Researcher: How does a nanobody grip a mostly helical surface where acidic side chains lie beside a hydrophobic patch? It has to cover the nonpolar part without stripping water from charges that are left with no partner. The target is a bacterial HPt domain-containing protein.

Target sequence: MNFKVLGDKLGLDEDEYRELVSLFLDTGRADYALLKTAFSAGDARQVARRAHTINGAAGNMGIVNVHELAKRIERAAAENQLDSVSADVETLRELFDDIAGCVHA

Starting nanobody: EVQLVESGGGLVQPGGSLRLSCAASGFSFRVLAMSWVRQAPGKGLEWVATIEPKDGDTYYVDSVKGRFTISRDNAKKSLYLQMNSLRAEDTAVYYCARRNPFFGGPSDLSAILHRGQGTLVTVSS

Predicted complex (target, then binder):
């Protein structure tokens, strides 16, 4: 991630963007944990709800890969097709881990 | 460290006015939505008003619409609540609060990250 470039697109300096990414990450990982629990329980409504929150937050931050992945999971869950996104759910965890690494670098 | 320090509370007669202030430090004030919340004696916390960071969009609980005005000064890192036409039911401790921008609507108390120690407003004859 290039925090200066992403921040510039939002009218934020790099330090301001980093602060928001840290909040995004904390909130996103909490929502991911709830999403994963719901996914394991087959609760499509809760998966869609949690994916929706991640989708919107990532979109607001310009974090396109998380945004698009969460949108795909949300759509599949809304259509009661959880089996189709098992790999996507695992990839979403990996993306959050990658962001955490960038924040702490 | 995040600090939010409210001031401007006091005793006022019904129909009177007060202006509350909140000094913020330890975070990037201009990038977060800010709220006023209040707690009346023996009651739970109630959302009062929210102001968004860039656009300055404002939201109010119905009971204060037209009487209260939330505002912010990003250069001074300050949040304000102008309270007019005060009523006895406005008696409460008022808290300045910073919000998580990534979940909840403007009135959602669960989105509050931090609040200050509060300032007491008493509306009484």
């Amino acid at each position: 991630m290039n925090f200066k470039v992403l921040g510039d697109k939002l009218g934020l300096d790099e330090d301001e963007y980093r602060e928001l990414v840290s909040l995004f990450l904390d909130t996103g990982r909490a929502d991911y944990a709830l999403l994963k629990t719901a996914f394991s329980a087959g609760d499509a409504r809760q998966v869609a709800r949690r994916a929706h929150t991640i989708n919107g937050a990532a979109g607001n931050m310009g974090i396109v890969n998380v945004h698009e992945l969460a949108k795909r999971i949300e759509r599949a869950a809304a259509e009661n097709q959880l089996d189709s996104v098992s790999a996507d759910v695992e990839t979403l965890r990996e993306l959050f881990d990658d962001i955490a690494g960038c924040v702490h670098a | 460290e995040v600090q939010l320090v409210e001031s401007g509370g006091g005793l006022v007669q019904p129909g009177g006015s007060l202006r509350l202030s909140c000094a913020a430090s330890g975070f990037s004030f201009r990038v977060l939505a800010m709220s006023w919340v209040r707690q009346a004696p023996g009651k739970g916390l109630e959302w009062v008003a929210t102001i968004e960071p860039k656009d300055g969009d404002t939201y109010y609980v119905d009971s204060v619409k037209g009487r209260f005005t939330i505002s912010r000064d990003n250069a001074k890192k300050s949040l304000y609540l102008q309270m007019n036409s005060l009523r006895a039911e406005d008696t409460a401790v008022y808290y300045c609060a910073r919000r998580n921008p990534f979940f909840g609507g403007p009135s959602d108390l669960s989105a509050i990250l931090h609040r200050g120690q509060g300032t007491l407003v008493t509306v009484s004859s």

Modeller: Every structure and change in binding discussed here is computed, with nothing measured at the bench. The site runs from the target's loop residues Gly11 and Leu12, past the acidic Asp15, Glu16 and Glu19, to a largely nonpolar patch of Leu20, Leu23, Phe24, Thr27, Ala57 and Met61. Numbering is sequential along each chain and follows no antibody scheme. Each design is compared with the parent sequence, meaning the best one so far.

Researcher: What does Phe102→Glu do in the binder's CDR3 loop?

Modeller: It gives a predicted loss. The phenylalanine ring lies against the target's Leu20, Leu23, Phe24, Thr27, Ala57 and Met61, whereas the glutamate design cannot be placed reliably. A carboxylate is costly to take out of water, and this patch probably offers little in return.

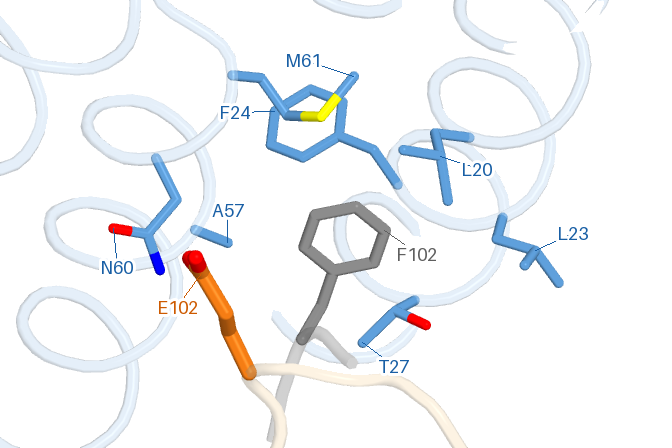
Phe102→Glu, with the variant laid onto the parent's pose, shows the old side chain in gray, the new in orange and target residues including Leu20, Phe24 and Met61 in blue. Dashes in these pictures mark polar contacts in a single prediction; only those that persist from model to model count as bonds in the text.

Researcher: And Leu32→Ile, in CDR1?

Modeller: That design ranks lower. Leu32 only grazes the target's Leu20 and Leu23, yet its isomer leaves the binding orientation uncertain. Such light contacts hardly explain the result, though branching closer to the backbone might alter the loop's shape.

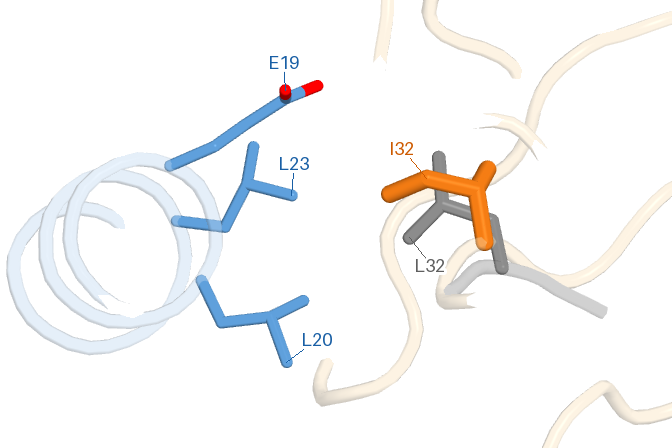
Leu32→Ile is shown with the target's Glu19, Leu20 and Leu23.

Researcher: How about Lys54→Leu + Phe102→Tyr, spanning CDR2 and CDR3?

Modeller: Computed binding goes down, and no dependable complex emerges. Lys54 sits at the fringe, just reaching the target's Leu10, while Phe102 covers the hydrophobic patch. Tyrosine's hydroxyl may be awkward to bury there, but this pair cannot separate that from losing the lysine.

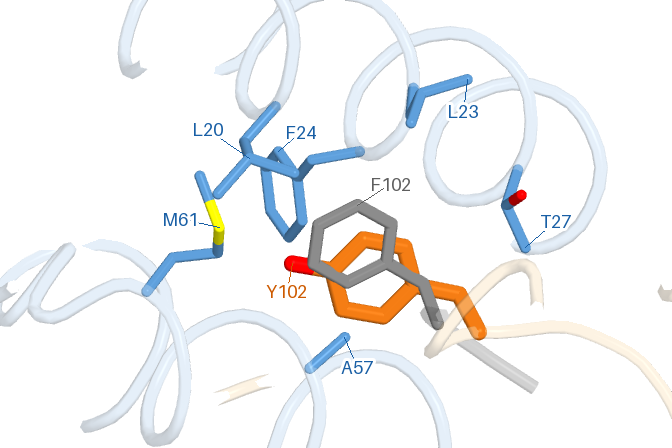
Phe102→Tyr appears among the target's Leu20, Leu23, Phe24, Thr27, Ala57 and Met61.

Researcher: What happens with Lys54→Tyr alone?

Modeller: It is computed to be unfavorable. A flexible, charged side chain becomes a bulky ring, and the binder has no clear placement. Lysine's faint contact with the target's Leu10 is too little to account for that.

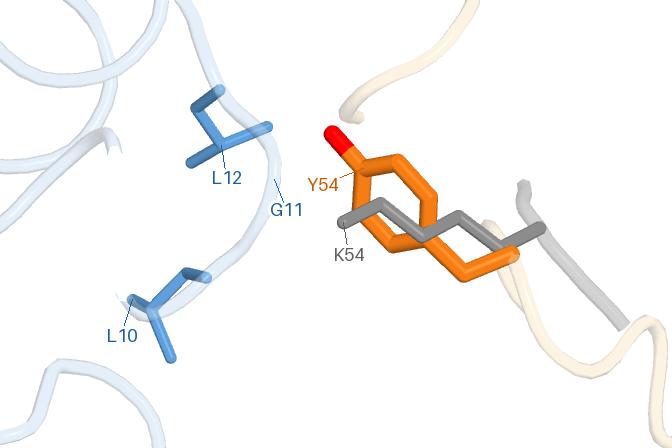
Lys54→Tyr is drawn beside the target's Leu10, Gly11 and Leu12.

Researcher: Suppose the design carries Ser28→Asp + Phe102→Arg, in CDR1 and CDR3.

Modeller: It is less likely to bind, by the model, and its position is unresolved. Ser28 hydrogen-bonds to the target's Glu19, with a backbone bond as well, so aspartate could bring like charges together. Arginine, meanwhile, puts a charge where Phe102 meets nonpolar surface. Either could be responsible.

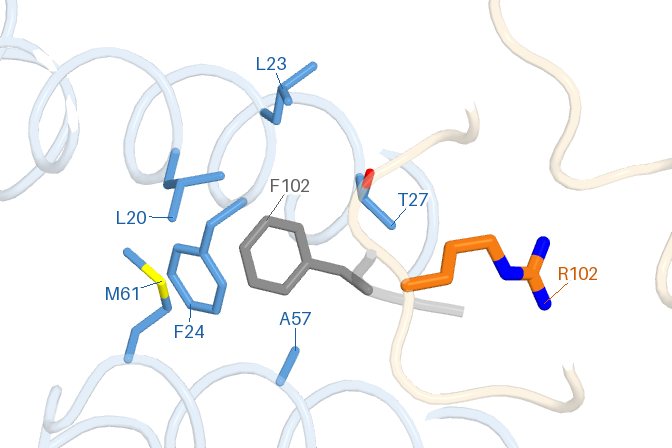
Phe102→Arg, with the variant laid onto the parent's pose, is shown with target residues including Leu23, Phe24 and Met61.

Researcher: What of Lys54→Leu + Pro101→Val?

Modeller: The pair ranks below the parent sequence, with no trustworthy arrangement on the target. Lys54 brushes the target's Leu10, and Pro101 in CDR3 brushes its Leu20 and Leu23. Proline restricts the backbone and may help present the neighboring Phe102, although neither substitution is isolated here.

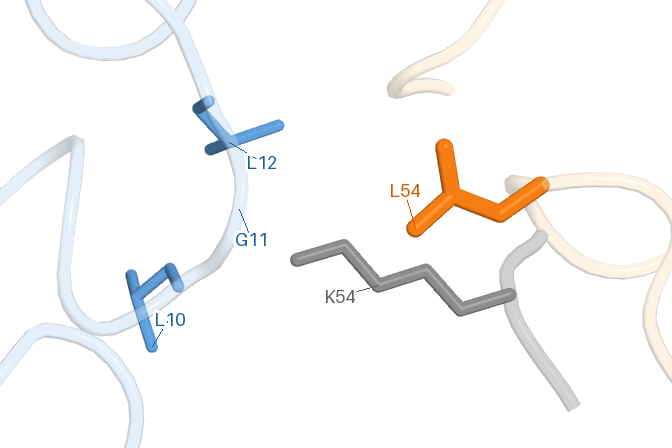
Lys54→Leu is seen with the target's Leu10, Gly11 and Leu12.

Researcher: Within CDR1, how does Arg30→Thr + Val31→Phe fare?

Modeller: A loss is predicted. Arg30 forms a salt bridge with the target's Glu16 and a hydrogen bond to the backbone of its Gly11, while Val31 rests against its Glu16 and Leu20. The new contacts cannot be read with confidence. Threonine lacks arginine's reach and charge, and phenylalanine may be too large for valine's space.

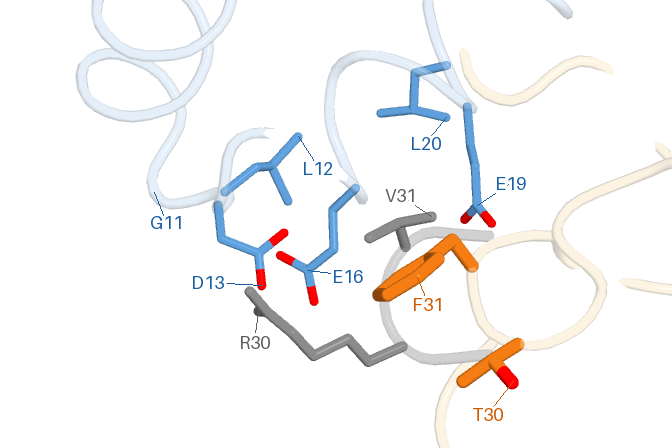
Arg30→Thr + Val31→Phe is shown with target residues including Gly11, Glu16, Glu19 and Leu20.

Researcher: And within CDR3, Asn100→Ser + Phe102→Met?

Modeller: Computed binding falls, and the geometry of the complex is uncertain. Asn100 hydrogen-bonds to the target's Thr27, which the shorter serine might not reach. Methionine is still hydrophobic, but a flexible chain may cover the patch less well than Phe102's flat ring. The two effects cannot be told apart.

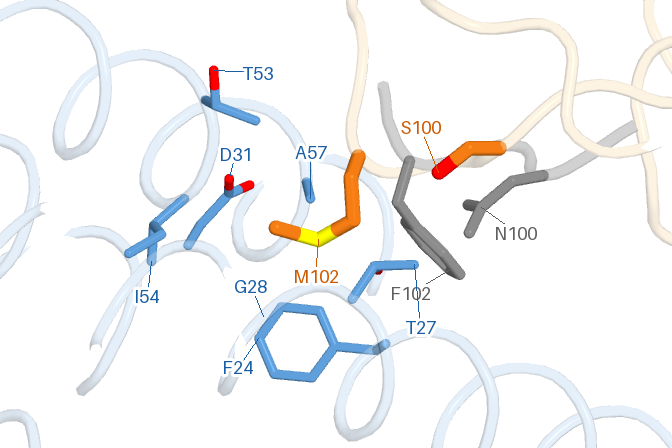
Asn100→Ser + Phe102→Met appears with target residues including Phe24, Thr27, Ile54 and Ala57.

Researcher: What does Asn100→Thr do by itself?

Modeller: It ranks lower, so the starting nanobody is still the parent sequence. With the amide that bonds to the target's Thr27 gone, no convincing binding mode appears. Threonine is polar too, but shorter and branched, which suggests that polarity alone is not enough here.

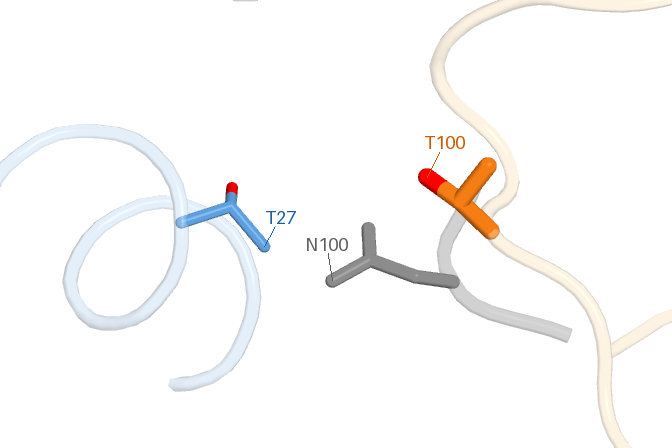
Asn100→Thr is drawn with the target's Thr27.

Researcher: How does Val31→Ile compare?

Modeller: It brings a predicted gain and is carried forward. Isoleucine keeps valine's contacts with the target's Glu16 and Leu20 and also reaches Glu19. Glutamate has a nonpolar stretch below its charged tip, so the extra carbon plausibly fills a small gap there while preserving valine's branched shape.

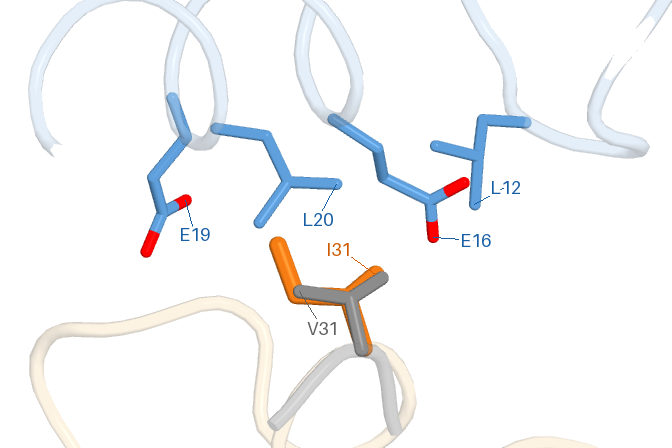
Val31→Ile is shown with the target's Leu12, Glu16, Glu19 and Leu20.

Researcher: On that background, what about Ser28→His + Phe103→Leu?

Modeller: Computed binding goes up, and both join the parent sequence. His28 retains serine's hydrogen bonding to the target's Glu19 and adds packing against Asp15, Glu16 and Glu19, as suits a ring that is both polar and broad. In CDR3, Leu103 settles against the target's Thr27, which phenylalanine only skims. The binder's Arg98 also gains a salt bridge to Glu19. Neither substitution can take the credit alone.

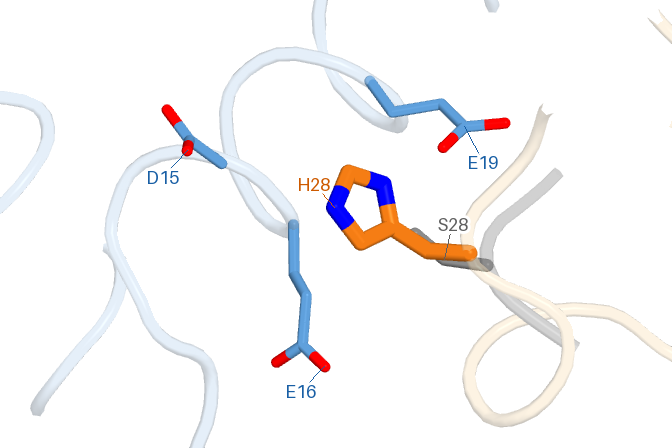
Ser28→His appears beside the target's Asp15, Glu16 and Glu19.

Researcher: What follows from Ile31→His?

Modeller: A large predicted loss. Isoleucine fits against the target's Glu16, Glu19 and Leu20, while the histidine design finds no reliable fit. Despite the nearby acids, this position seems to call for a compact aliphatic group over a polar ring.

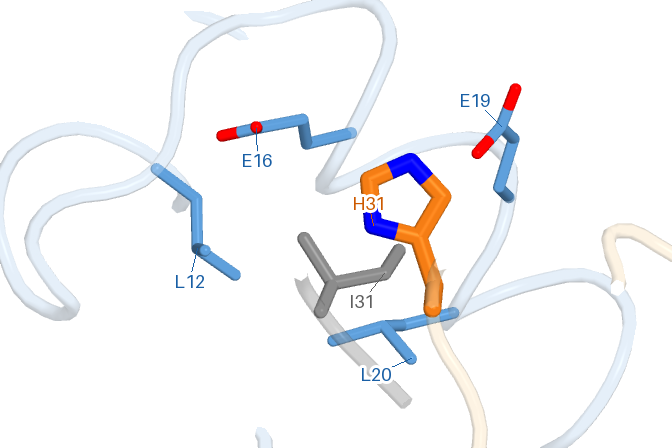
Ile31→His is drawn with the target's Leu12, Glu16, Glu19 and Leu20.

Researcher: And from His28→Ser + Asn100→Ile?

Modeller: That design ranks far lower and has no well-defined placement. Returning to serine removes the ring that lies on the target's Asp15, Glu16 and Glu19. Asn100 makes only glancing contact with the target's Leu23 and Thr27 in this parent, but a branched hydrophobic replacement could disturb CDR3. How the loss divides is unknown.

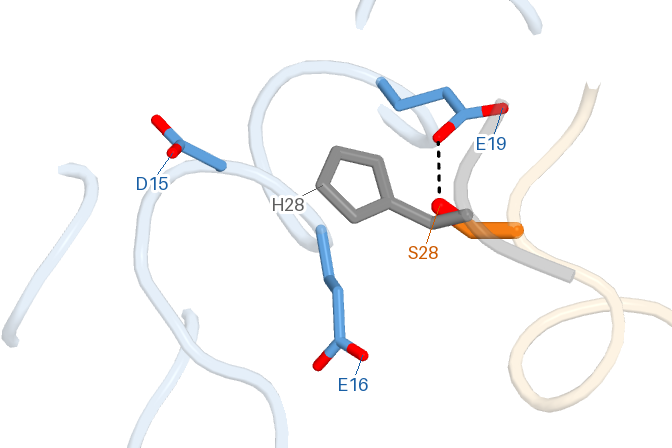
His28→Ser is shown with the target's Asp15, Glu16 and Glu19.

Researcher: How does Pro101→Leu do?

Modeller: It is much less likely to bind, by the model. Pro101 now sits against the target's Leu23, and with leucine the complex becomes too uncertain to interpret. Since leucine is amply hydrophobic, the likelier explanation is that proline's compact shape or backbone restraint matters.

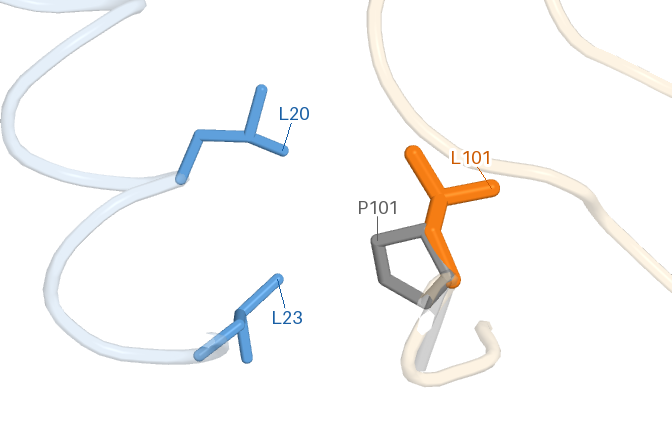
Pro101→Leu is seen with the target's Leu20 and Leu23.

Researcher: What about Phe102→Tyr on its own?

Modeller: It is computed to be strongly unfavorable. Phenylalanine here contacts the target's Leu23, Phe24, Thr27, Ala57 and Met61. Tyrosine keeps Met61 but otherwise shifts to Leu20 and Asn60, with a backbone hydrogen bond to Asn60. The added hydroxyl apparently does not suit the original seat, and the new contacts do not seem to compensate.

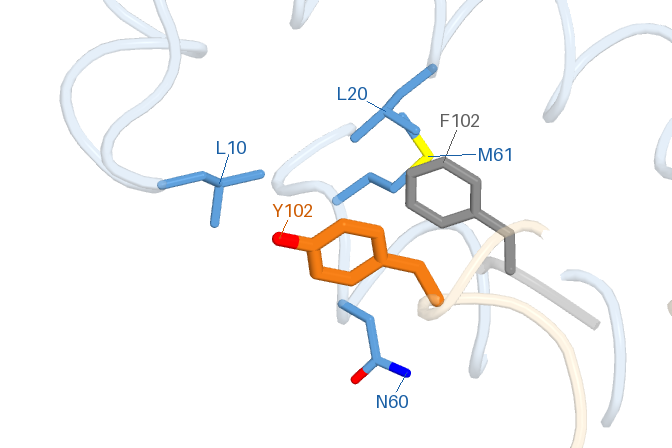
Phe102→Tyr, with the old binder laid onto the new pose, is shown with the target's Leu10, Leu20, Asn60 and Met61.

Researcher: Take Arg30→Asn + Leu113→Gly, in CDR1 and CDR3.

Modeller: Computed binding drops sharply. Arg30's salt bridge to the target's Glu16 disappears, as does Leu113's packing against its Leu23, and neither replacement keeps a consistent contact. The binder's Ile31 also loses its packing with the target's Glu19. Shortening both side chains may loosen the wider interface, but their separate shares are unclear.

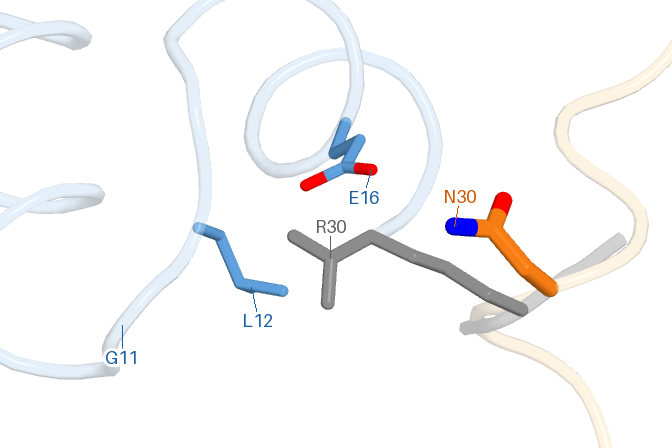
Arg30→Asn appears with the target's Gly11, Leu12 and Glu16.

Researcher: And if the only substitution is Arg30→Tyr?

Modeller: The design ranks lower. Tyrosine still engages the target's Glu16, through a hydrogen bond and packing, but the salt bridge is gone. That suggests a positive charge serves this carboxylate better than a neutral donor does.

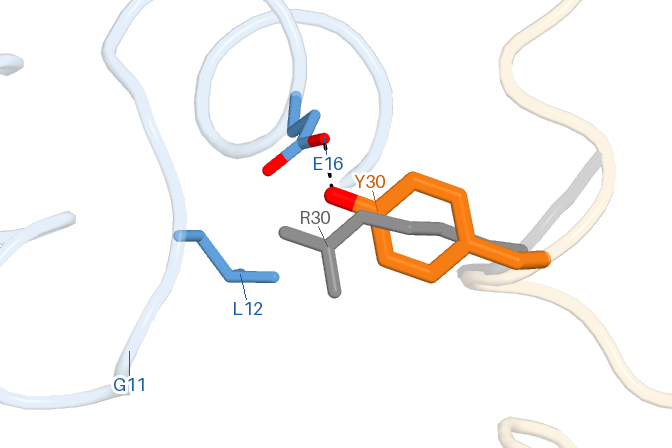
Arg30→Tyr is drawn with the target's Gly11, Leu12 and Glu16.

Researcher: What does Leu113→Asp do?

Modeller: It makes the nanobody more likely to bind, by the model, and enters the parent sequence. Leucine leans on the target's Leu23, whereas aspartate scarcely reaches it, and the binder's Leu32 now packs there. A small rearrangement may let CDR1 sit better while aspartate stays hydrated, though the contacts do not fully explain the gain.

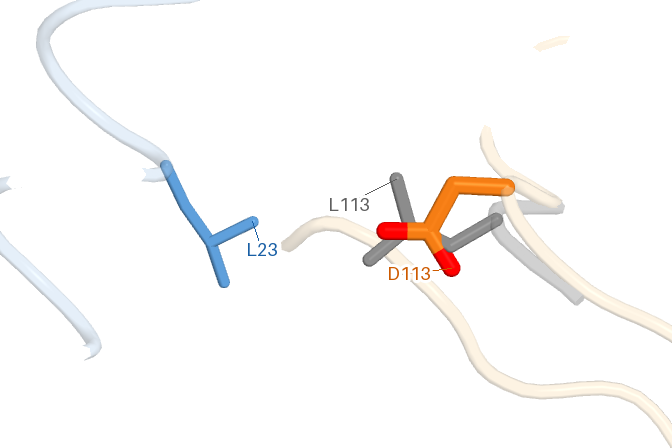
Leu113→Asp is shown with the target's Leu23.

Researcher: How about Ile31→Tyr?

Modeller: The predicted loss is large, so isoleucine stays. Its packing against the target's Glu16, Glu19 and Leu20 gives way to a complex with no dependable geometry. Together with histidine, and with phenylalanine in a paired design, this points to a space that accommodates rings poorly.

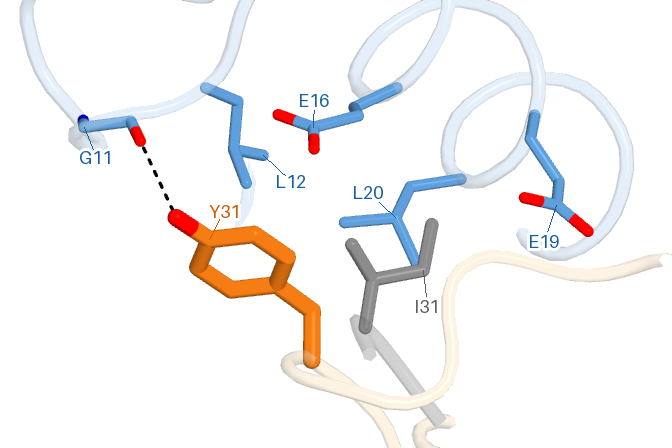
Ile31→Tyr appears with the target's Gly11, Leu12, Glu16, Glu19 and Leu20.

Researcher: Which design ranks highest overall?

Modeller: The one carrying Ser28→His + Val31→Ile + Phe103→Leu + Leu113→Asp. It ranks far above the starting nanobody, and its interface is predicted with moderate confidence.

Its sequence: EVQLVESGGGLVQPGGSLRLSCAASGFHFRILAMSWVRQAPGKGLEWVATIEPKDGDTYYVDSVKGRFTISRDNAKKSLYLQMNSLRAEDTAVYYCARRNPFLGGPSDLSAIDHRGQGTLVTVSS

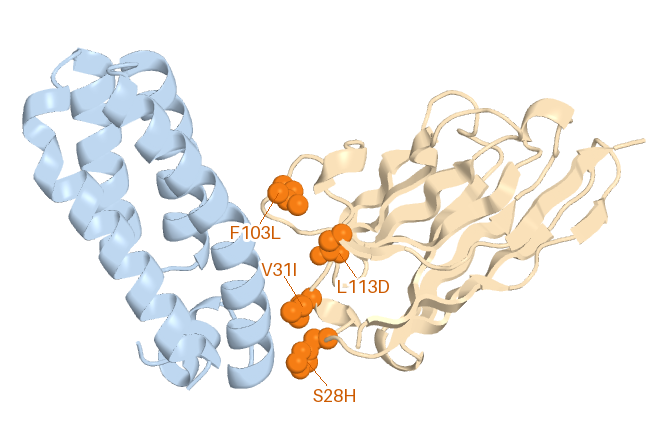
The whole final complex shows the target in pale blue and the binder in pale orange, with side chains that differ from the start as orange spheres.

Researcher: So what does this target want from a binder?

Modeller: The predictions favor matching each half of the site with its own chemistry. On the hydrophobic half, the binder's Phe102 spans the target's Leu23, Phe24, Thr27, Ala57 and Met61, and an unsubstituted aromatic ring is preferred. Pro101 appears to support it, Leu103 meets the target's Thr27, and Leu32 and Asn100 lie against its Leu23. Position 113 need not be hydrophobic, since aspartate ranks above leucine.

On the acidic half, they favor positive charges and hydrogen bonds: the binder's Arg30 pairs with the target's Glu16, Arg98 pairs with its Glu19, and His28 both packs along the helix and bonds to Glu19. Where the halves meet, binder position 31 does best with a compact, branched aliphatic side chain, isoleucine ahead of valine.

The predictions argue against rings at binder position 31, a charge or hydroxyl at 102, and removing the charge at 30. They also favor keeping Leu32, Lys54, Asn100 and Pro101, a reminder that a residue with little direct contact is not necessarily free to change.